The target is a nucleotide pyrophosphohydrolase from Collinsella.

Target sequence: MTRVKLTSVRTFPHVAPNKPQALKVLEEASETVEACKKWLLADGFQKCNAEQVPADWADAEFNDLMDEIADTIQASCNLAAALGVEDLTPYLARCEERNRHRGRYDE

Starting minibinder sequence: NNNPGSKRLTREEFENIIELLLPIEDEREKKILAIFEKYADADSEEDEKEMEKELAEVDKEFQKELKKRSKEVYEETIKERARAAQ

Computed backbone of the complex, before any changes:
């Protein structure tokens, strides 16, 4: 079983439960996709030419992708905070149970 | 001139390589989005498994094309580096 460790996320002081706040989540998710494109191409290029291209070739693109993932998490937590939710634990537990019921964990 | 014996490609070479490879990724993205649209209303385990199968086939095609094109672009880049060093 693989887990991604995540601690609490400090949210912005000026958030509002409105359309621009929700659209910020879409913006960050879109930037994550663009960063993933670049990483997939850089990583794939290195693996296809591994004897000549150094193993750390795609490290910058990997780090940029991780930064965009963190920004997407931040935007989602800002929206939750704007709606008055400070603890996503029960919602994450419900999400995990739904996915278990759907067979997503090979259990 | 940026140390032609170096194992590292220059930032300029990297950016050119990525630009040359982007069309392959753009084609994959188009196919993936079409698959998501096809299964947008799916609510059964069987439909989800079929969607995952279609996505895996797109990935297989992408990896094959990426492997072929990446070798071509690498060889072209190294030839250009060698000529600039002469």
């Amino acid at each position: 079983m693989t887990r991604v460790k995540l601690t609490s996320v400090r949210t912005f002081p000026h958030v509002a439960p409105n359309k621009p706040q929700a659209l910020k989540v879409l913006e960050e998710a879109s930037e994550t996709v663009e960063a993933c494109k670049k990483w997939l191409l850089a990583d794939g290029f290195q693996k296809c030419n591994a004897e000549q291209v150094p193993a750390d070739w795609a490290d910058a693109e990997f780090n940029d992708l991780m930064d965009e993932i963190a920004d997407t998490i931040q935007a989602s937590c800002n929206l939750a905070a704007a709606l008055g939710v400070e603890d996503l634990t029960p919602y994450l537990a419900r999400c995990e149970e739904r996915n278990r019921h759907r067979g997503r964990y090979d259990e | 001139n940026n140390n032609p014996g170096s194992k590292r490609l220059t930032r300029e070479e990297f950016e050119n390589i990525i630009e040359l490879l982007l069309p392959i990724e753009d084609e994959r993205e188009k196919k993936i989005l079409a698959i998501f649209e096809k299964y947008a209303d799916a609510d059964s385990e069987e439909d989800e498994k079929e969607m995952e199968k279609e996505l895996a086939e797109v990935d297989k095609e992408f990896q094959k094309e990426l492997k072929k094109r990446s070798k071509e672009v690498y060889e072209e880049t190294i030839k250009e580096r060698a000529r600039a060093a002469q």

Every binding outcome here is computed from a predicted structure, and nothing is measured.

## Round 1: Arg11

Problem: Binder Arg11 forms a salt bridge with target Glu61. Does p.Arg11Ala strengthen predicted binding?

Solution: No, it stays about the same, and the starting design remains the reference, the best so far. Alanine makes no stable target contact, suggesting that this bridge adds little.

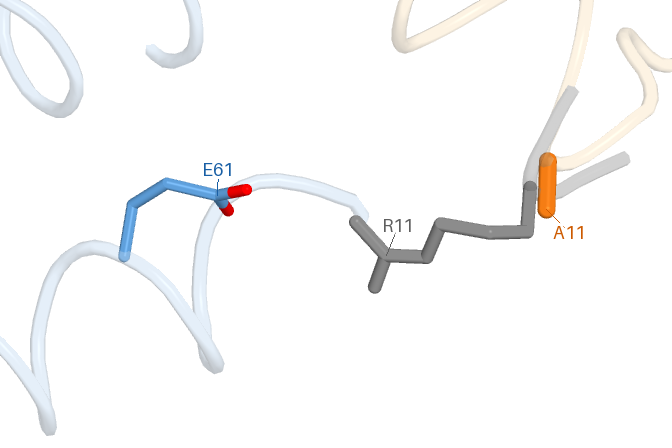
Binder p.Arg11Ala beside target Glu61, with the old side chain gray, the new one orange and the target blue. The close-ups each come from a single predicted structure, whose polar contacts are dashed; the description keeps to bonds found in a majority of the models.

## Round 2: Glu48

Problem: Glu48, on the binder's second helix, pairs with target Arg104. Gain, loss or no change from p.Glu48Tyr?

Solution: A predicted gain, and a new reference. Tyrosine only grazes Arg104, but distant contacts shift, including a new backbone hydrogen bond between binder Leu9 and target Gln52. An aromatic ring may suit this spot, though the local contacts do not explain the gain.

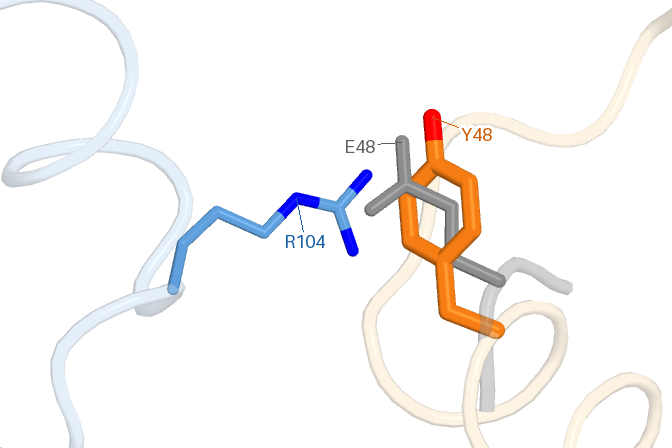
Binder p.Glu48Tyr beside target Arg104.

## Round 3: Glu45

Problem: Binder Glu45 brushes target Arg102 and Gly103. Is predicted binding increased, decreased or unchanged by p.Glu45Pro?

Solution: Increased, so the mutation is kept. Proline rests against both residues. A compact, uncharged side chain probably fits better here, near the start of the second helix.

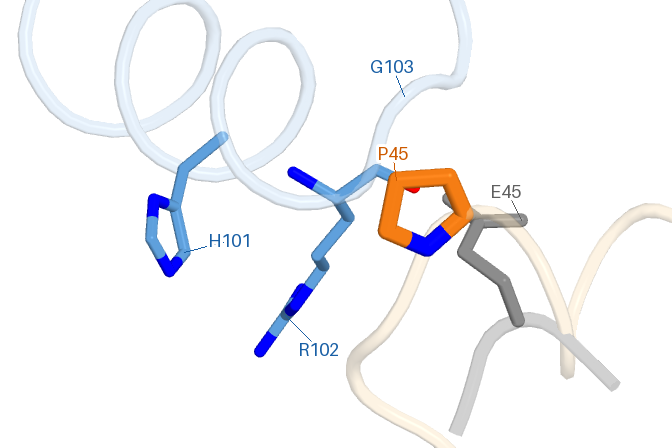
Binder p.Glu45Pro with target His101, Arg102 and Gly103.

## Round 4: Ile18, Asp43 and Val73

Problem: Binder Ile18 sits against target Lys38, Leu41 and Ala42, while binder Asp43 and Val73 skim target Arg102 and Phe45, respectively. Does p.Ile18Phe/p.Asp43Glu/p.Val73Tyr make the binder less effective?

Solution: Yes, far less in the prediction, and the reference stands. The variant cannot be placed reliably on the target. Three larger side chains may crowd the interface, but none can be singled out.

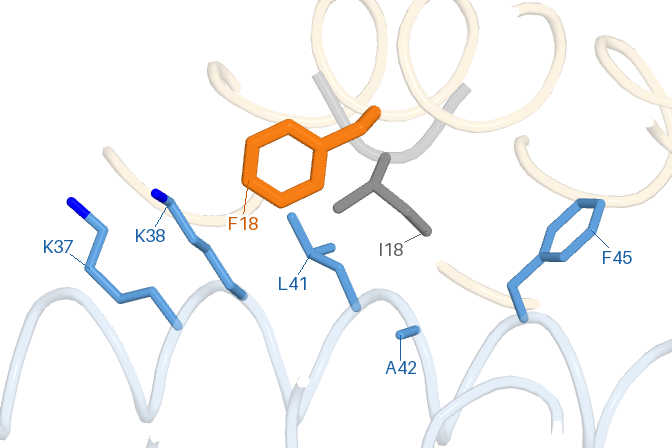
Binder p.Ile18Phe with target Lys37, Lys38, Leu41, Ala42 and Phe45.

## Round 5: Ile17

Problem: Ile17, on the binder's first helix, leans on target Phe45. Should p.Ile17Phe go forward into affinity maturation?

Solution: No, it is predicted to undermine binding. Phenylalanine still meets Phe45, so no lost partner explains the drop. Isoleucine's shape may simply fit better than a second ring.

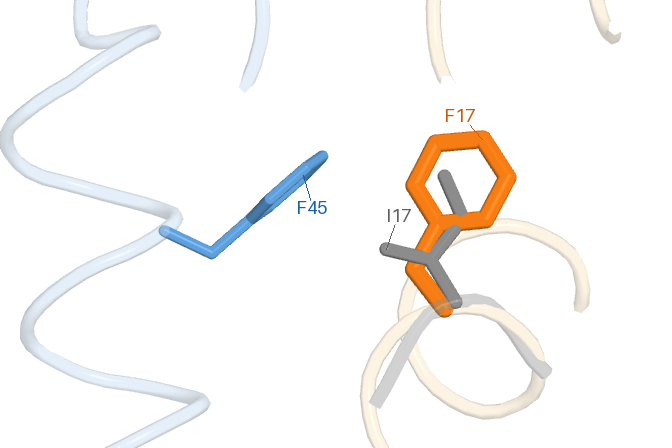
Binder p.Ile17Phe beside target Phe45.

## Round 6: Glu25

Problem: Binder Glu25 lies against target Lys37 and Leu41. Does p.Glu25Asp strengthen modelled binding?

Solution: No, it stays about level, and the reference is unchanged. Aspartate forms a salt bridge with Lys37 but leaves Leu41, while binder Glu29 loses its own bridge to that lysine. These changes may cancel out.

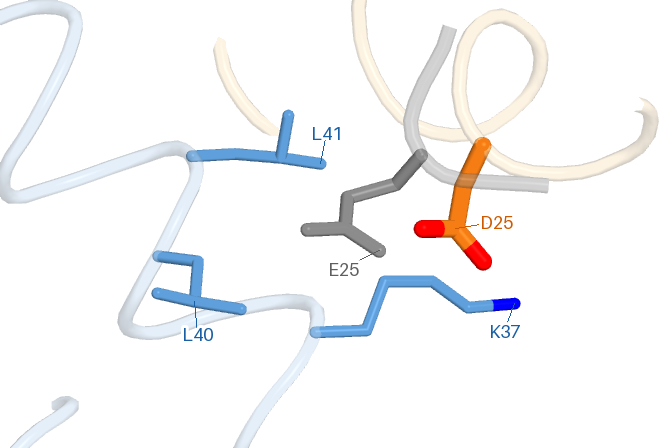
Binder p.Glu25Asp with target Lys37, Leu40 and Leu41.

## Round 7: Ser70

Problem: Ser70, on the binder's second helix, touches target Phe45. Gain, loss or no change from p.Ser70Trp?

Solution: A predicted loss, so serine stays. Tryptophan reaches target Gly44, Phe45 and Cys48, but binder Leu21, Phe62 and Leu66 each lose a contact, although Leu66 finds another. The bulky ring probably disturbs the surrounding packing.

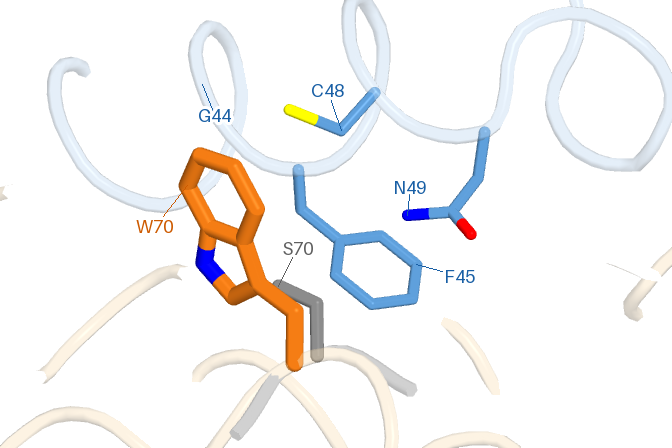
Binder p.Ser70Trp with target Gly44, Phe45, Cys48 and Asn49.

## Round 8: Lys67

Problem: Binder Lys67 rests on target Cys48. Does p.Lys67Asn leave expected binding increased, decreased or unchanged?

Solution: Decreased, and the mutation is dropped. Asparagine still touches Cys48, so the contacts leave the cause open. Lysine's longer carbon chain or greater liking for helices may matter.

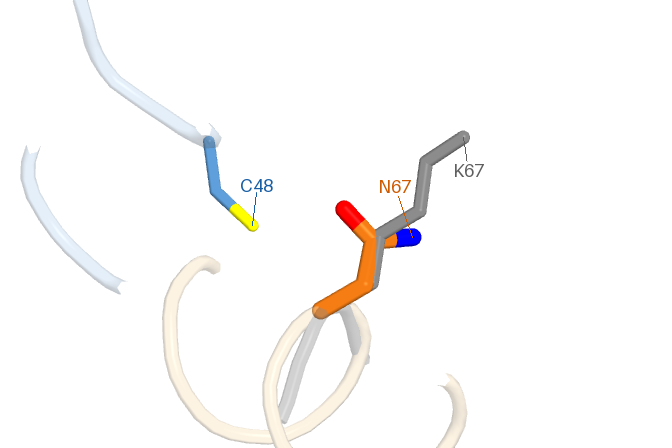
Binder p.Lys67Asn beside target Cys48.

## Round 9: Pro45

Problem: Binder Pro45 nestles against target Arg102 and Gly103. Does p.Pro45Ala render the binder less effective?

Solution: No, it is predicted to be about equally effective, and the reference keeps proline. Alanine trades that packing for a backbone hydrogen bond with Arg102. This suggests that the earlier gain comes from replacing glutamate with something small and neutral.

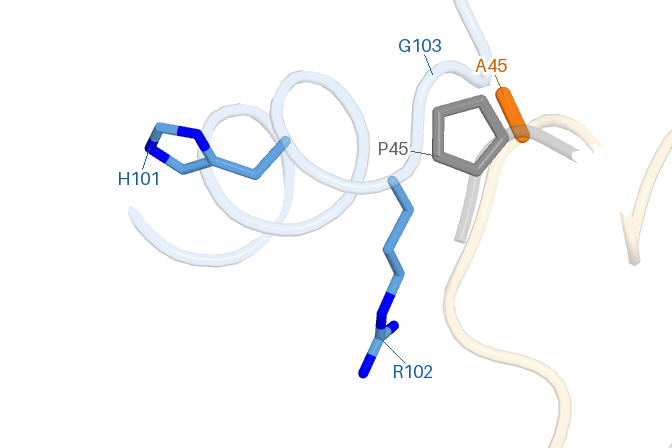
Binder p.Pro45Ala with target His101, Arg102 and Gly103.

## Round 10: Lys7, Glu25 and Ser70

Problem: Binder Lys7, in a loop, grazes target Gln52. Binder Glu25 meets target Lys37 and Leu41, and binder Ser70 meets target Phe45. Should p.Lys7Leu/p.Glu25Arg/p.Ser70Thr go forward?

Solution: No, it seems to undermine predicted binding severely, leaving no dependable binding arrangement. Arginine might repel the positively charged target Lys37, but the other mutations could also be responsible.

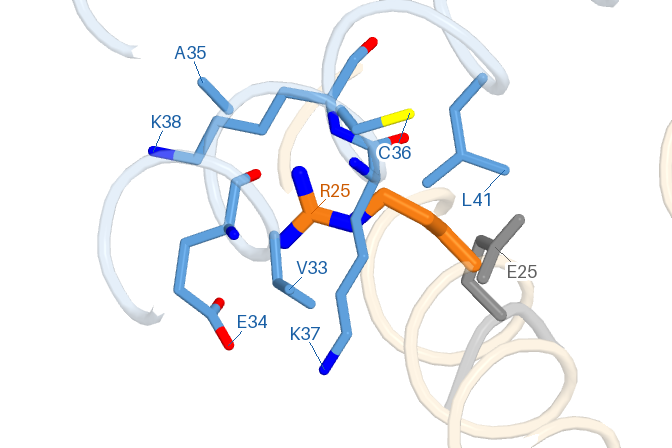
Binder p.Glu25Arg laid onto the reference pose, with target residues including Glu34, Lys37, Lys38 and Leu41.

## Round 11: Leu22 and Glu25

Problem: Binder Leu22 and Glu25 both contact target Leu41, and Glu25 also reaches target Lys37. Does p.Leu22Met/p.Glu25Ala strengthen predicted binding?

Solution: Yes, and the pair enters the reference. Methionine spans target Lys38 and Leu41, while alanine keeps both of glutamate's partners. Binder Glu19 loses a salt bridge to target Lys38. Nonpolar packing along this target helix may outweigh that loss, though neither mutation is tested alone.

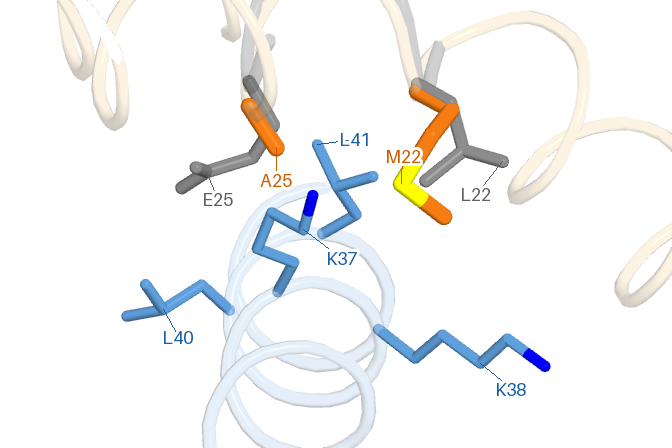
Binder p.Leu22Met/p.Glu25Ala with target Lys37, Lys38, Leu40 and Leu41.

## Round 12: Ile17, Leu21 and Glu29

Problem: Binder Ile17 and Leu21 press on target Phe45, with Leu21 also touching target Leu41. Binder Glu29 bridges to target Lys37 but lies near the like-charged target Glu34. Gain, loss or no change from p.Ile17Thr/p.Leu21Phe/p.Glu29Met?

Solution: A large predicted loss, so none is kept. The modelled complex is too uncertain to read contacts from. Reshaping the hydrophobic patch while removing a salt bridge may be too disruptive.

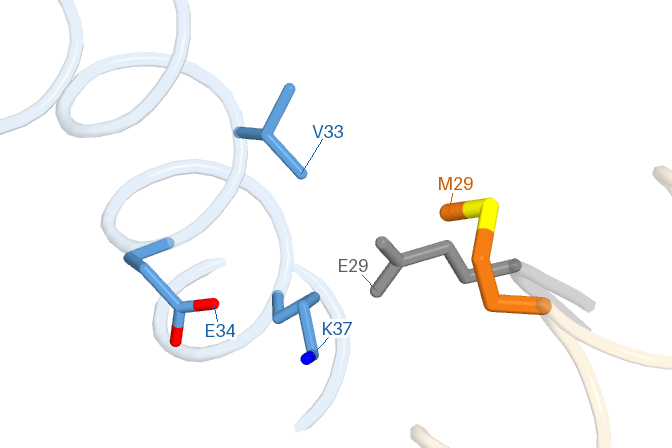
Binder p.Glu29Met with target Val33, Glu34 and Lys37.

## Round 13: Arg11, Phe62 and Ser70

Problem: Binder Arg11 engages target Trp57 and Glu61, binder Phe62 covers target Leu40 and Leu41, and binder Ser70 touches target Phe45. How would you classify the effect of p.Arg11Leu/p.Phe62Thr/p.Ser70Gln on computed binding?

Solution: Greatly decreased, and the reference holds. No trustworthy pose emerges. Losing the ring at binder position 62 or crowding position 70 could contribute, but the effects cannot be separated.

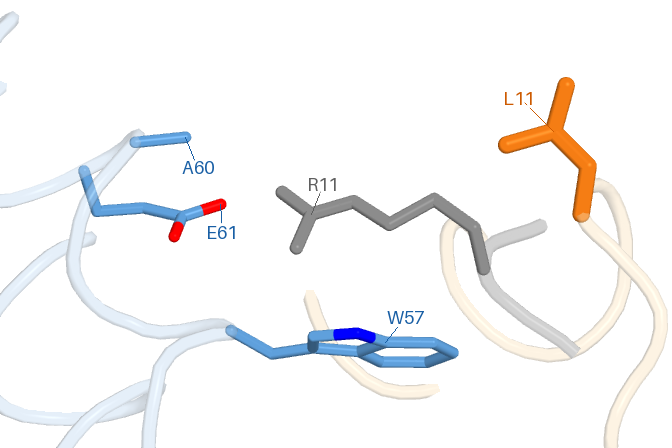
Binder p.Arg11Leu laid onto the reference pose, with target Trp57, Ala60 and Glu61.

## Round 14: Phe14 and Arg28

Problem: Binder Phe14 sits among target Ala42, Phe45, Val53 and Trp57, while binder Arg28 just reaches target Leu40. Does p.Phe14Thr/p.Arg28Leu make the binder less effective?

Solution: No, predicted binding is about equal, and the reference stays. Threonine hydrogen-bonds to Trp57, and leucine finds no lasting partner. Binder Leu9 and Ile17 now also pack against Trp57, perhaps compensating for the missing ring.

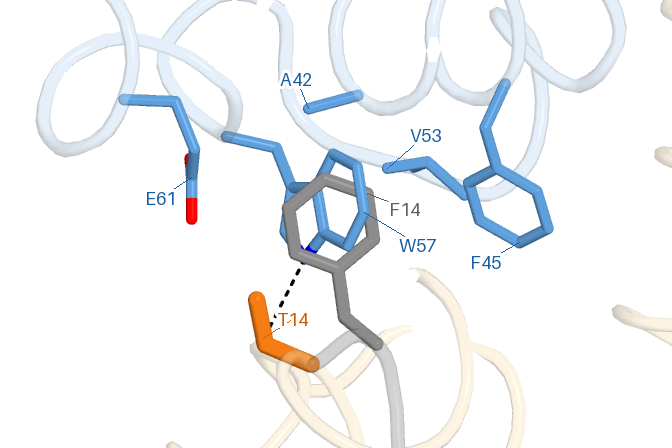
Binder p.Phe14Thr with target Ala42, Phe45, Val53, Trp57 and Glu61.

## Round 15: Tyr48

Problem: Binder Tyr48 now lies against target Arg102 and Arg104 and hydrogen-bonds to the former. Should p.Tyr48Phe go into affinity maturation?

Solution: It is optional, as predicted binding seems unaffected, and tyrosine is retained. Phenylalanine packs against both arginines without the hydrogen bond, suggesting that the ring matters more than the hydroxyl.

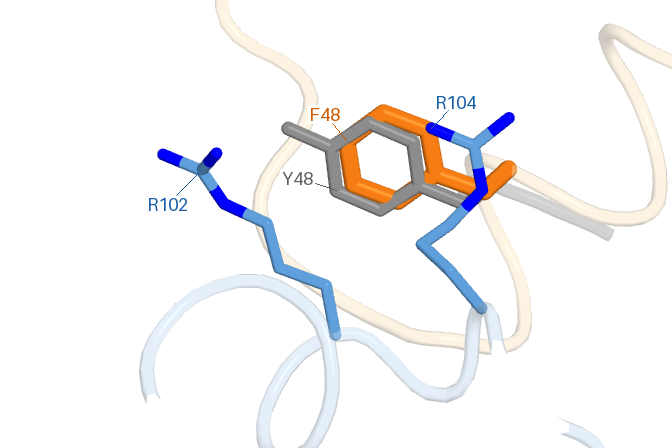
Binder p.Tyr48Phe with target Arg102 and Arg104.

## Round 16: Arg8, Asp26 and Arg28

Problem: Binder Arg8 skims target Glu51, Gln52 and Pro54. Binder Asp26 forms a salt bridge with target Lys37, and binder Arg28 brushes target Leu40. Does p.Arg8Lys/p.Asp26Asn/p.Arg28Ser strengthen predicted binding?

Solution: Yes, and all three are kept. Lysine only grazes Glu51 and Gln52, asparagine hydrogen-bonds to Lys37, and serine has no steady partner. These modest changes do not explain the gain or show which mutation supplies it.

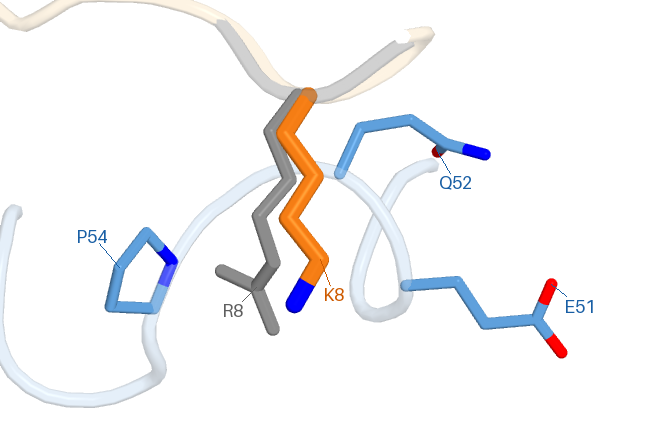
Binder p.Arg8Lys with target Glu51, Gln52 and Pro54.

## What the target wants

The best design carries p.Arg8Lys/p.Leu22Met/p.Glu25Ala/p.Asp26Asn/p.Arg28Ser/p.Glu45Pro/p.Glu48Tyr. Its interface is confidently modelled, and it is predicted to bind far better than the starting design.

Final sequence: NNNPGSKKLTREEFENIIELLMPIANESEKKILAIFEKYADADSPEDYKEMEKELAEVDKEFQKELKKRSKEVYEETIKERARAAQ

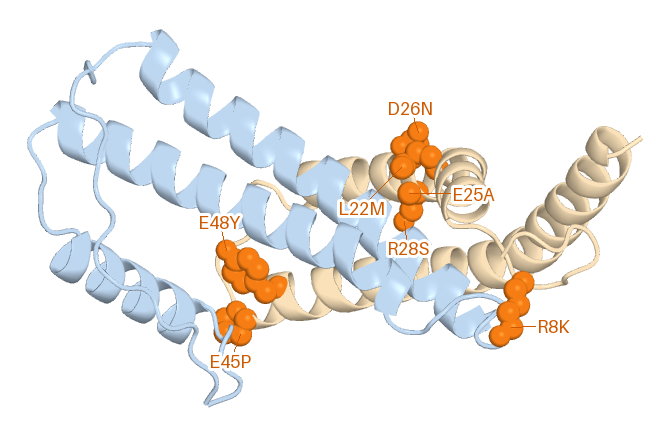
The final complex, with the target pale blue, the binder pale orange and the mutated side chains as orange spheres.

The predictions favor a hydrophobic face over target Leu41, Ala42 and Phe45, built from binder Phe14, Ile17, Ile18, Leu21, Met22, Ala25 and Phe62. Binder Leu66, Lys67, Ser70 and Tyr74 extend it around target Gly44, Phe45 and Cys48. At the edge, binder Asn26 and Glu29 offer polar partners to target Lys37. Near target Arg102 to Arg104, the preference is for a small neutral residue at binder position 45 and an aromatic ring at 48.

Binder position 11 tolerates alanine, and 14 tolerates threonine in the pair tested. The predictions argue against phenylalanine at 17, tryptophan at 70 and asparagine at 67, and every triple mutation that alters the central packing fares far worse. Overall, they favor snug packing around target Leu41 and Phe45, without added bulk, over preserving every salt bridge.